The target is the DNA repair protein RecO from Brachyspira pilosicoli.

Target sequence: MAVFYIRELLLYFAKDFDERYFILMDKTLYSLEENEKQNQDNLKYYINILLRAFEIKLLYIAGLSPLLDNCVLCERENANYYSINEGGLICNNCKINIKDATELDYNDIVFMKIIKHSSMLDIVKNNDIIKFYNNSISTIRDILQKSIYNHIHRELKSLKVLEEILFTDNNL

Starting minibinder sequence: GFPKKYREALEEAYEKAKELLAGPATLKTYRETIKVLRAAFRVEYDAVKENPKNKEKAQELVDEIMDVAYPIFLKTGQ

Predicted structure:
Amino acid sequence: MAVFYIRELLLYFAKDFDERYFILMDKTLYSLEENEKQNQDNLKYYINILLRAFEIKLLYIAGLSPLLDNCVLCERENANYYSINEGGLICNNCKINIKDATELDYNDIVFMKIIKHSSMLDIVKNNDIIKFYNNSISTIRDILQKSIYNHIHRELKSLKVLEEILFTDNNL
Amino acid sequence: GFPKKYREALEEAYEKAKELLAGPATLKTYRETIKVLRAAFRVEYDAVKENPKNKEKAQELVDEIMDVAYPIFLKTGQ
Repeated sequence: MAVFYIRELLLYFAKDFDERYFILMDKTLYSLEENEKQNQDNLKYYINILLRAFEIKLLYIAGLSPLLDNCVLCERENANYYSINEGGLICNNCKINIKDATELDYNDIVFMKIIKHSSMLDIVKNNDIIKFYNNSISTIRDILQKSIYNHIHRELKSLKVLEEILFTDNNL
Repeated sequence: GFPKKYREALEEAYEKAKELLAGPATLKTYRETIKVLRAAFRVEYDAVKENPKNKEKAQELVDEIMDVAYPIFLKTGQ
């Protein structure tokens, strides 16, 4: 099911031919194959993490990469609110003027940085990344999927089915 | 329309995917299904690269397999 979700997302993002989208999809699908060999006991957890990595890298190709270092409005360090509309972290001062700011904890920001900057195969081989599953995966999923919706303005047929499959166990 | 070489390759791949999905839900079947679909999506990419109008016909083939696959995914949790 994950494979069809990846394809459906790519369909809506790749309106013009751009080989970067295909390369990302191909690498993601290859990584799903390798995940079966590497992470049999945690297969669904890694599939979920790889989907978040696909989503954030998809946003990068589209020119909508989440900005995760300093406040995107004033460049102050230690920003810990995320604004989907501004595409990045917002400090406590700038948050006053931002309606869609969501507070992130340290682990949320670390996890988001890891999936942004790591290759798909490095994620598969990362034995420690699963620690973020219980604490951060739902928050980051919601941010990424809302960011995608704001870009494509479409409900994904495959996402409804995938959520029923993966998230029946999401409180593990 | 849609060139025969792309249509036949996609149809063959999606028929194999249906066969795998109808069979045992094992790790081997999971990996083999991903391989088959990855190959099919390369064929689709090549077809759209050659002529963007092929995108609609390729989507029709995917919609057919998804109509078969959705009930299986819900029942098996694949």

All structures and changes in binding described here are computed, not measured.

The first mutant changes binder Arg38 to Ile, Glu44 to Ile and Asp63 to Ser. Its predicted affinity is lower, and the starting sequence remains the working design. In the second helix, Arg38 forms salt bridges with target Asp26 and Glu33, and Glu44 pairs with target Arg7; Asp63 has no stable contact. The mutant cannot be placed reliably on the target, perhaps because isoleucine supplies neither charge.

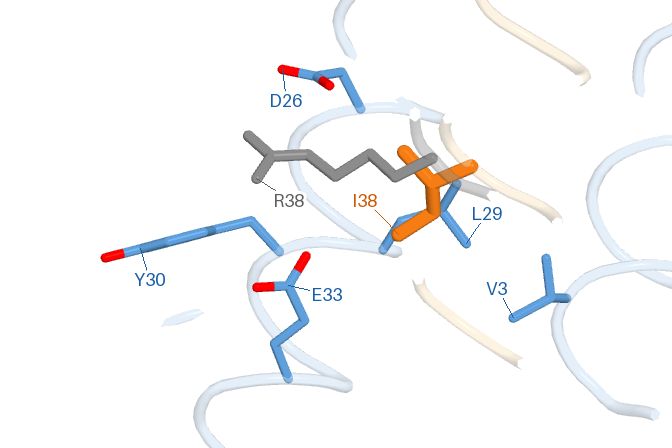
Arg38 to Ile, laid onto the earlier pose near target Asp26 and Glu33, with the old side chain gray, the new one orange and target residues blue. In every panel, a dashed line is a polar contact in that particular model; the text goes by what most predictions agree on, which may be fewer bonds.

Substituting Leu37 to Asp, Val62 to Asp and Phe73 to Val gives a mutant that comes out behind in the prediction. The original side chains all meet target Phe4, with Leu37 also reaching target Val3, and Phe73 target Met1 and Ile165. No dependable pose emerges. Burying carboxylates against this hydrophobic patch while shrinking an aromatic residue is probably costly.

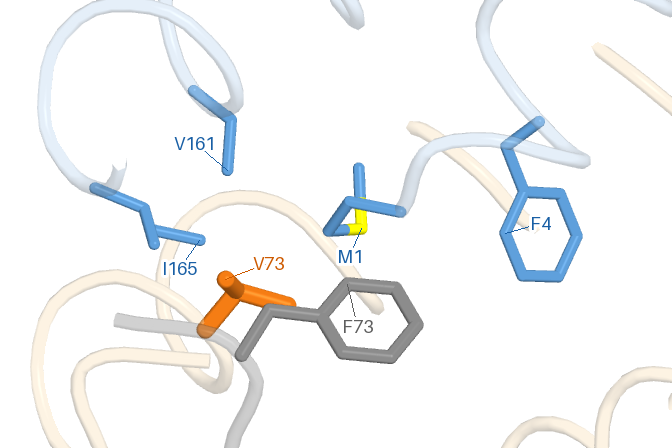
Phe73 to Val, with target Met1, Phe4, Val161 and Ile165.

With Arg38 to Gly, Phe41 to Leu, Lys55 to His and Tyr70 to His, predicted affinity is about the same, and the working design stands. Glycine gives up the Arg38 salt bridges. Leu41 keeps target Arg7 and Met25 but loses Val3, Phe4 and Leu29, and both histidines make less contact than the residues they replace. New interactions may compensate, including a salt bridge from binder Asp63 to target Arg7.

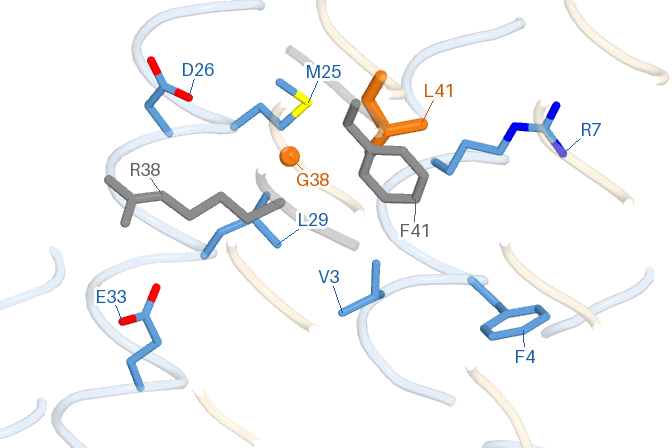
Phe41 to Leu and Arg38 to Gly, with target residues including Arg7, Met25, Asp26 and Glu33.

Pairing Arg38 to Gly with Met66 to Phe also comes out level in the prediction and is not retained. In the third helix, Met66 lies against target Met1 and Phe4, whereas phenylalanine covers target Val3, Phe4 and Arg7. Binder Asp63 again pairs with target Arg7. The Arg38 salt bridges thus appear dispensable, at least when other contacts form.

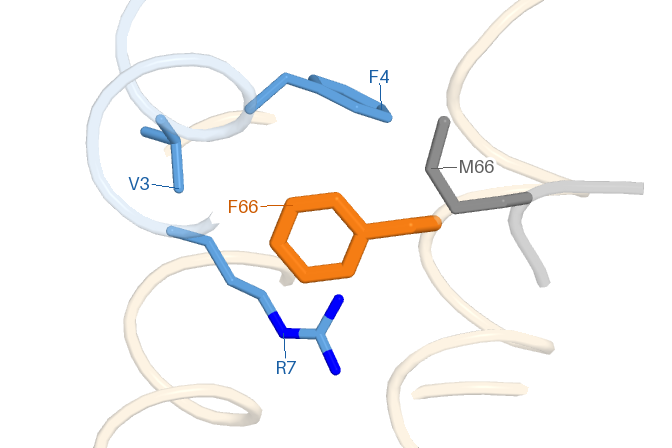
Met66 to Phe beside target Val3, Phe4 and Arg7, with the old binder laid onto the new pose.

A mutant carrying Arg38 to Tyr, Phe41 to Met, Arg42 to Gln and Glu44 to Leu is less likely to bind, by the model. Its placement is uncertain. It removes the charges facing target Asp26, Glu33 and Arg7, along with the Phe41 ring, and the combined loss may exceed what the second helix can absorb.

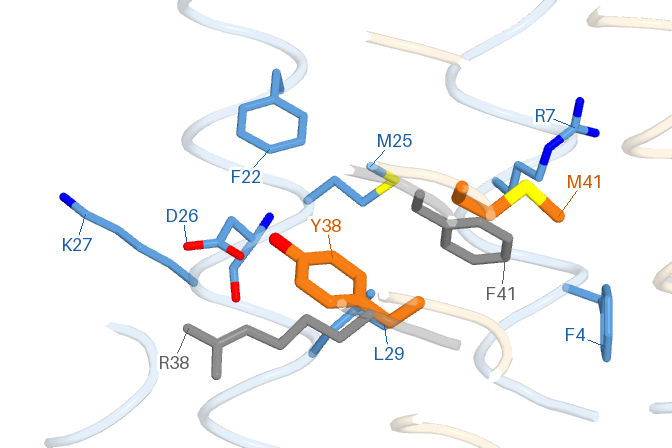
Phe41 to Met and Arg38 to Tyr, laid onto the earlier pose near target Phe4, Arg7, Met25 and Asp26.

For Tyr45 to Arg with Phe73 to Leu, predicted affinity is lower. Tyr45 rests against target Phe17 and Phe22, an aromatic surface that plausibly suits a ring better than a flexible cation. However, the Phe73 ring is lost from target Met1, Phe4 and Ile165 at the same time, and no reliable structure is available to separate the effects.

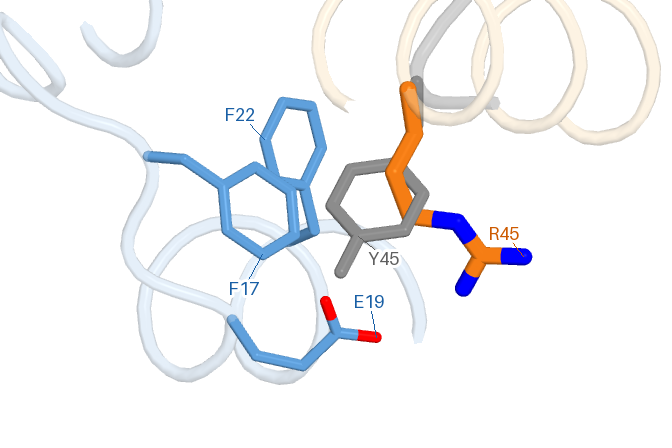
Tyr45 to Arg, with target Phe17, Glu19 and Phe22.

Combining Arg38 to Glu, Glu44 to Ala, Ala58 to Phe and Phe73 to Tyr leaves the binder far behind in the prediction. The model finds no trustworthy pose. Glu38 would face the acidic target residues Asp26 and Glu33, so repulsion is a reasonable suspect. Ala44 also abandons the salt bridge to target Arg7, Phe58 adds bulk nearby, and Tyr73 brings a hydroxyl to a nonpolar patch.

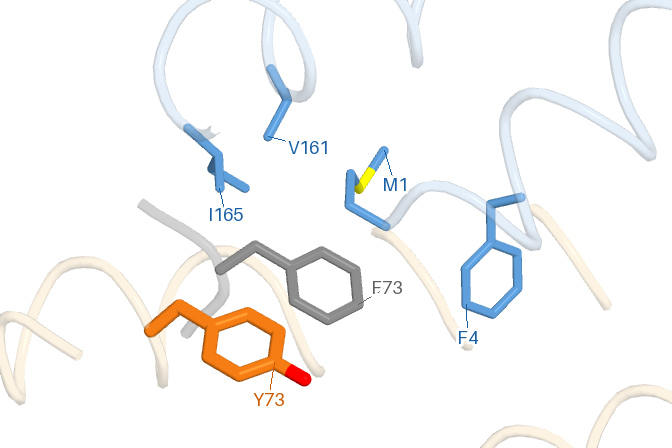
Phe73 to Tyr, laid onto the earlier pose near target Met1, Phe4, Val161 and Ile165.

Changing Arg42 to Lys and Lys55 to Ile makes the binder less likely to bind, by the model. Arg42 contacts target Phe22 and pairs with Asp26, while Lys55 hydrogen-bonds to the backbone of target Leu11. Lysine preserves the charge but lacks the flat guanidinium group, and an isoleucine side chain cannot hydrogen-bond. Either could matter, as the mutant's position is unresolved.

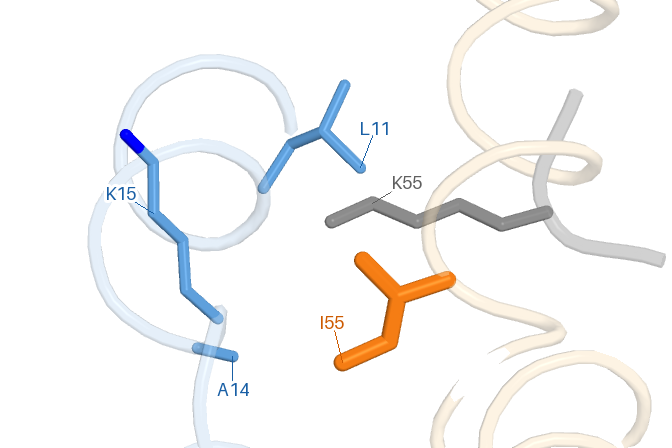
Lys55 to Ile, with target Leu11, Ala14 and Lys15.

The mutant with Lys28 to Glu, Phe73 to Leu and Gln78 to Leu shows essentially unchanged predicted affinity and is set aside. Residue 28 only grazes target Glu36 in either form. Leu73 holds target Met1 and Phe4 but loses Ile165, while the C-terminal Leu78 gains a backbone hydrogen bond with target Met1. A small loss and a small gain may cancel.

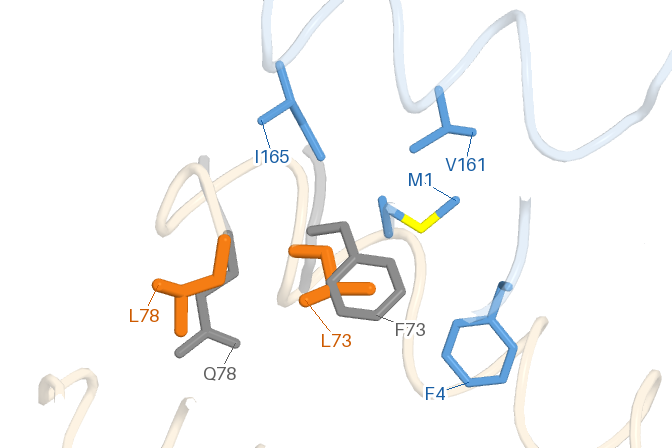
Phe73 to Leu and Gln78 to Leu, with target Met1, Phe4, Val161 and Ile165.

With Arg31 to Val, Gln59 to Asn and Leu74 to Lys, the binder comes out ahead in the prediction, and this mutant becomes the working design. Val31 keeps contact with target Glu36, adds a backbone hydrogen bond to it and removes a positive charge near target Lys37, although binder Lys35 now approaches that lysine. Asn59 preserves the hydrogen bond to target Arg7, and Lys74 keeps target Val161 but loses Glu164. These mixed changes do not single out a cause.

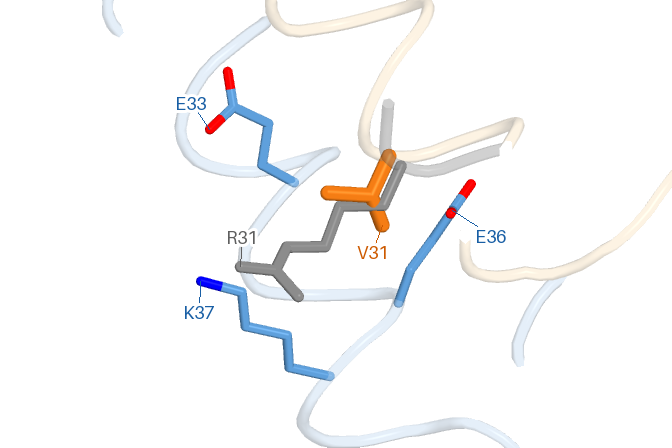
Arg31 to Val, with target Glu33, Glu36 and Lys37.

On this background, Leu37 to Met, Lys49 to Leu, Met66 to Gln and Lys74 to Gly give much lower predicted affinity. The replaced residues contact target Val3 and Phe4 (Leu37), Phe17 (Lys49), Phe4 (Met66) and Val161 (Lys74). No credible complex is obtained. A polar glutamine beside target Phe4 and a helix-weakening glycine could both contribute.

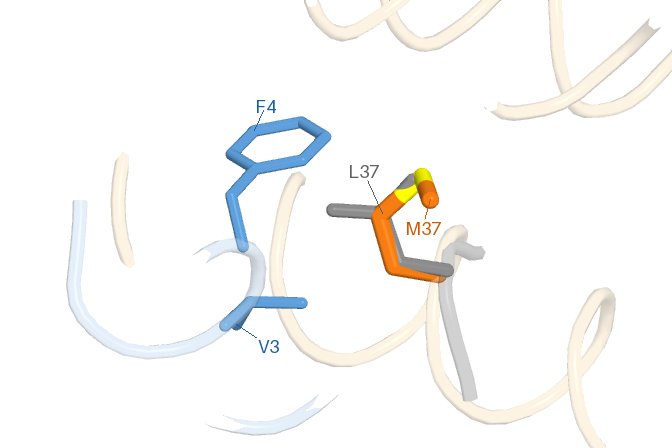
Leu37 to Met, with target Val3 and Phe4.

Substituting Val31 to Arg, Ala39 to Gly, Glu44 to Asp and Gln78 to Leu makes the binder much more likely to bind, by the model, and all are carried forward. Where Gln78 only brushed the target, Leu78 forms backbone hydrogen bonds with target Met1, Ala2 and Val3 and rests on target Ile47. Asp44 maintains the salt bridge to target Arg7, the restored Arg31 spans target Glu33, Glu36 and Lys37, and Gly39 has no stable contact. Binder Arg42 also gains a salt bridge to target Glu19. Anchoring of the C-terminus may help, but Leu78 appeared earlier in a mutant with no net gain, so it cannot take sole credit.

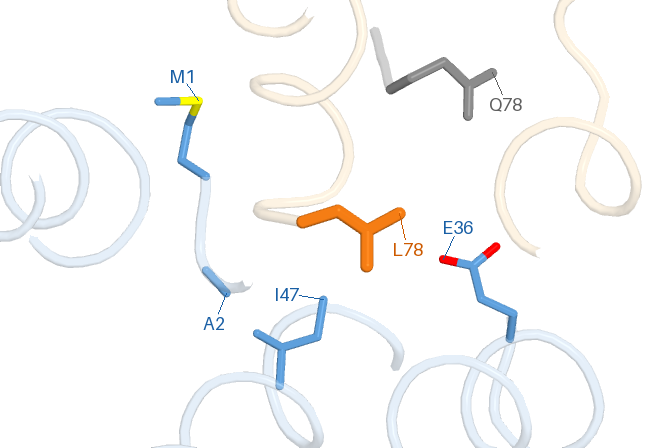
Gln78 to Leu near target Met1, Ala2 and Ile47, with the old binder laid onto the new pose.

Adding Pro71 to Asp and Phe73 to Leu puts the mutant far behind the working design in the prediction. Residue 71 has no lasting target contact before or after. Phe73 lies on target Phe4, whereas Leu73 meets target Met1 instead. The pose shifts, and binder Phe41 also leaves target Phe4. Leucine was tolerated at 73 in an earlier mutant where it still reached that ring, so any penalty seems to depend on context.

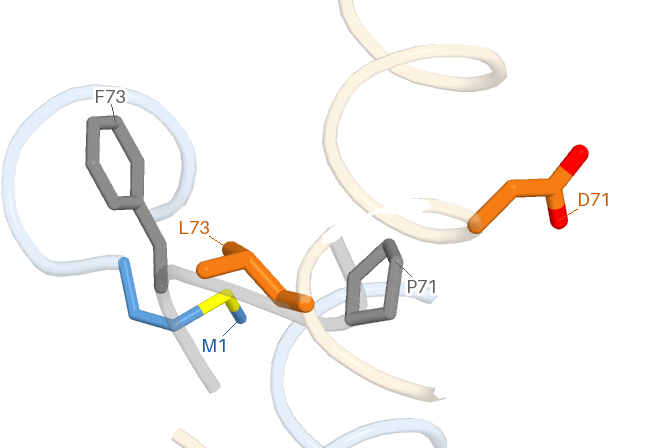
Phe73 to Leu and Pro71 to Asp near target Met1, with the old binder laid onto the new pose.

When Val43 to Thr accompanies Pro71 to Asp and Phe73 to Leu, predicted affinity is again much lower than for the working design. Neither valine nor threonine at 43 steadily engages the target. The binder shifts, residue 73 trades target Phe4 for Met1, and the salt bridge from binder Arg42 to target Glu19 disappears. Thr43 offers no evident rescue.

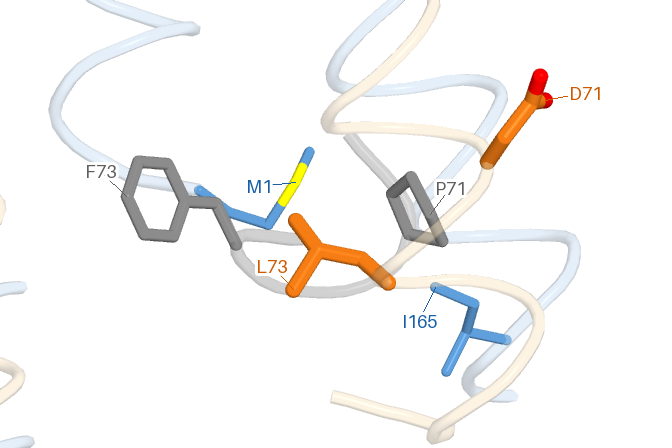
Phe73 to Leu and Pro71 to Asp near target Met1 and Ile165, with the old binder laid onto the new pose.

The mutant with Ala13 to Leu and Pro71 to Asp comes out ahead in the prediction and becomes the working design. Neither position, in the first and third helices respectively, makes a stable target contact, so the effect is presumably indirect, perhaps through internal packing or removal of a helical proline. In the shifted pose, binder Arg31 gains a salt bridge to target Glu36, and binder Ile34 and Leu37 reach target Leu32 and Val3. Phe73 stays on target Phe4. This points to Leu73 as the liability in the preceding two mutants, although they also lack Leu13.

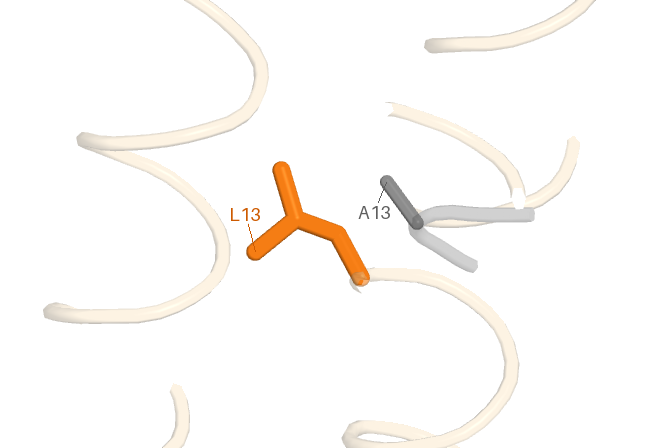
Ala13 to Leu, with no target residue close enough to be drawn.

With Arg38 to Val, Tyr45 to His, Lys49 to Met and Phe73 to Thr, the binder is much less likely to bind, by the model. It has no well-defined pose. The substitutions remove the salt bridges to target Asp26 and Glu33, alter the cover over target Phe17 and Phe22, and put a small polar residue against target Met1, Val3 and Phe4. Weakening several patches together probably explains the decline.

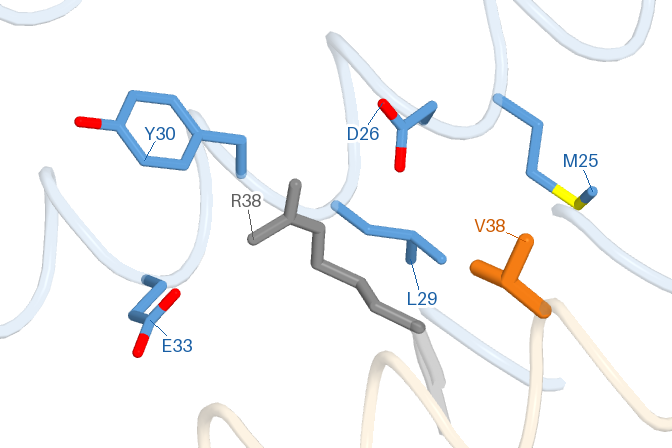
Arg38 to Val, with target Met25, Asp26, Leu29, Tyr30 and Glu33.

Predicted affinity is much lower for Tyr30 to Phe, Arg31 to Lys, Lys35 to Asp and Val62 to Thr. Phe30 keeps target Glu36, and residue 62 remains only marginally in touch with target Arg7. Lys31, however, retains only target Glu33 and loses the salt bridge to Glu36, while Asp35 brings a negative charge close to Glu33. Poorer complementarity with this acidic stretch is a likely cause.

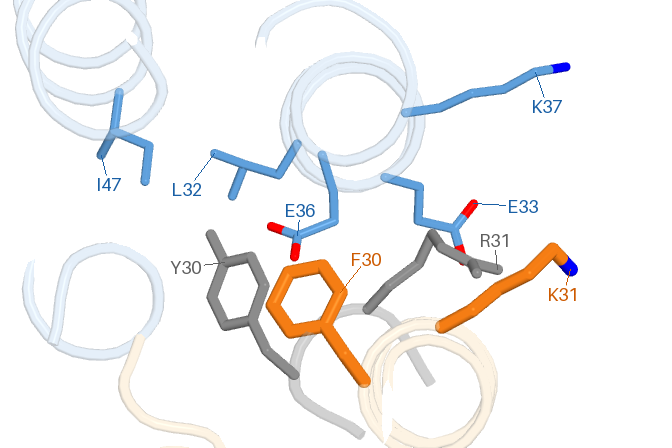
Arg31 to Lys and Tyr30 to Phe, with target residues including Glu33, Glu36 and Lys37.

Introducing Lys28 to Arg, Tyr30 to Glu, Ile34 to Leu and Lys55 to Arg leaves the mutant far behind in the prediction, and the working design is kept. Glu30 places a like charge beside target Glu36, which loses its salt bridge to binder Arg31. Leu34 holds target Leu32 and Glu33 but not Leu29, and the new arginines make little or no contact. Repulsion and looser packing may both contribute.

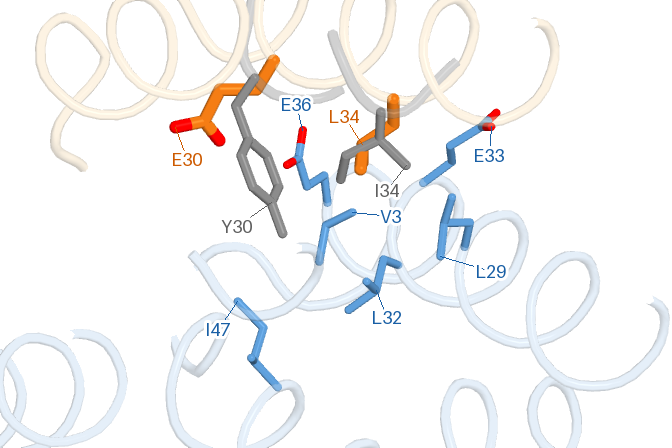
Ile34 to Leu and Tyr30 to Glu, with target residues including Leu29, Leu32, Glu33 and Glu36.

The best design overall is the one formed by adding Ala13 to Leu and Pro71 to Asp. It also carries Ala39 to Gly, Glu44 to Asp, Gln59 to Asn, Leu74 to Lys and Gln78 to Leu. Its interface is modelled with confidence, and its predicted affinity is much higher than that of the starting design.

Final sequence: GFPKKYREALEELYEKAKELLAGPATLKTYRETIKVLRGAFRVDYDAVKENPKNKEKANELVDEIMDVAYDIFKKTGL

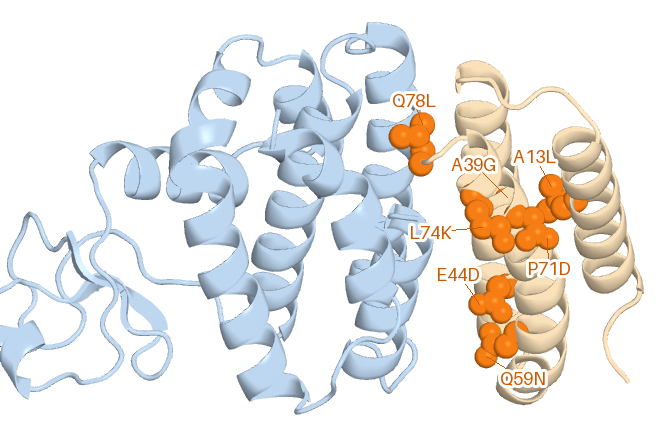
The whole final complex, with the target pale blue, the binder pale orange and side chains that differ from the start as orange spheres.

Against this target, the predictions favor hydrophobic cover over its Met1, Val3 and Phe4, supplied by binder Leu37, Phe41, Met66, Tyr70 and Phe73, with Leu78 bonding to the target's N-terminal backbone and resting on target Leu43 and Lys44. Binder Ile34 fits against target Leu29 and Leu32, and the aromatic Tyr45 against target Phe17 and Phe22. They also favor matched charges: Arg31 and Arg38 facing target Asp26, Glu33 and Glu36, and a carboxylate for target Arg7, finally provided by Asp63. Arg38 can give way to glycine when other contacts form. Because substitutions come in groups, the warnings are inferences: avoid acidic residues at binder positions 30, 35 and 38, small or polar replacements at 37, 66 and 73, and the loss of several salt bridges together with nearby packing.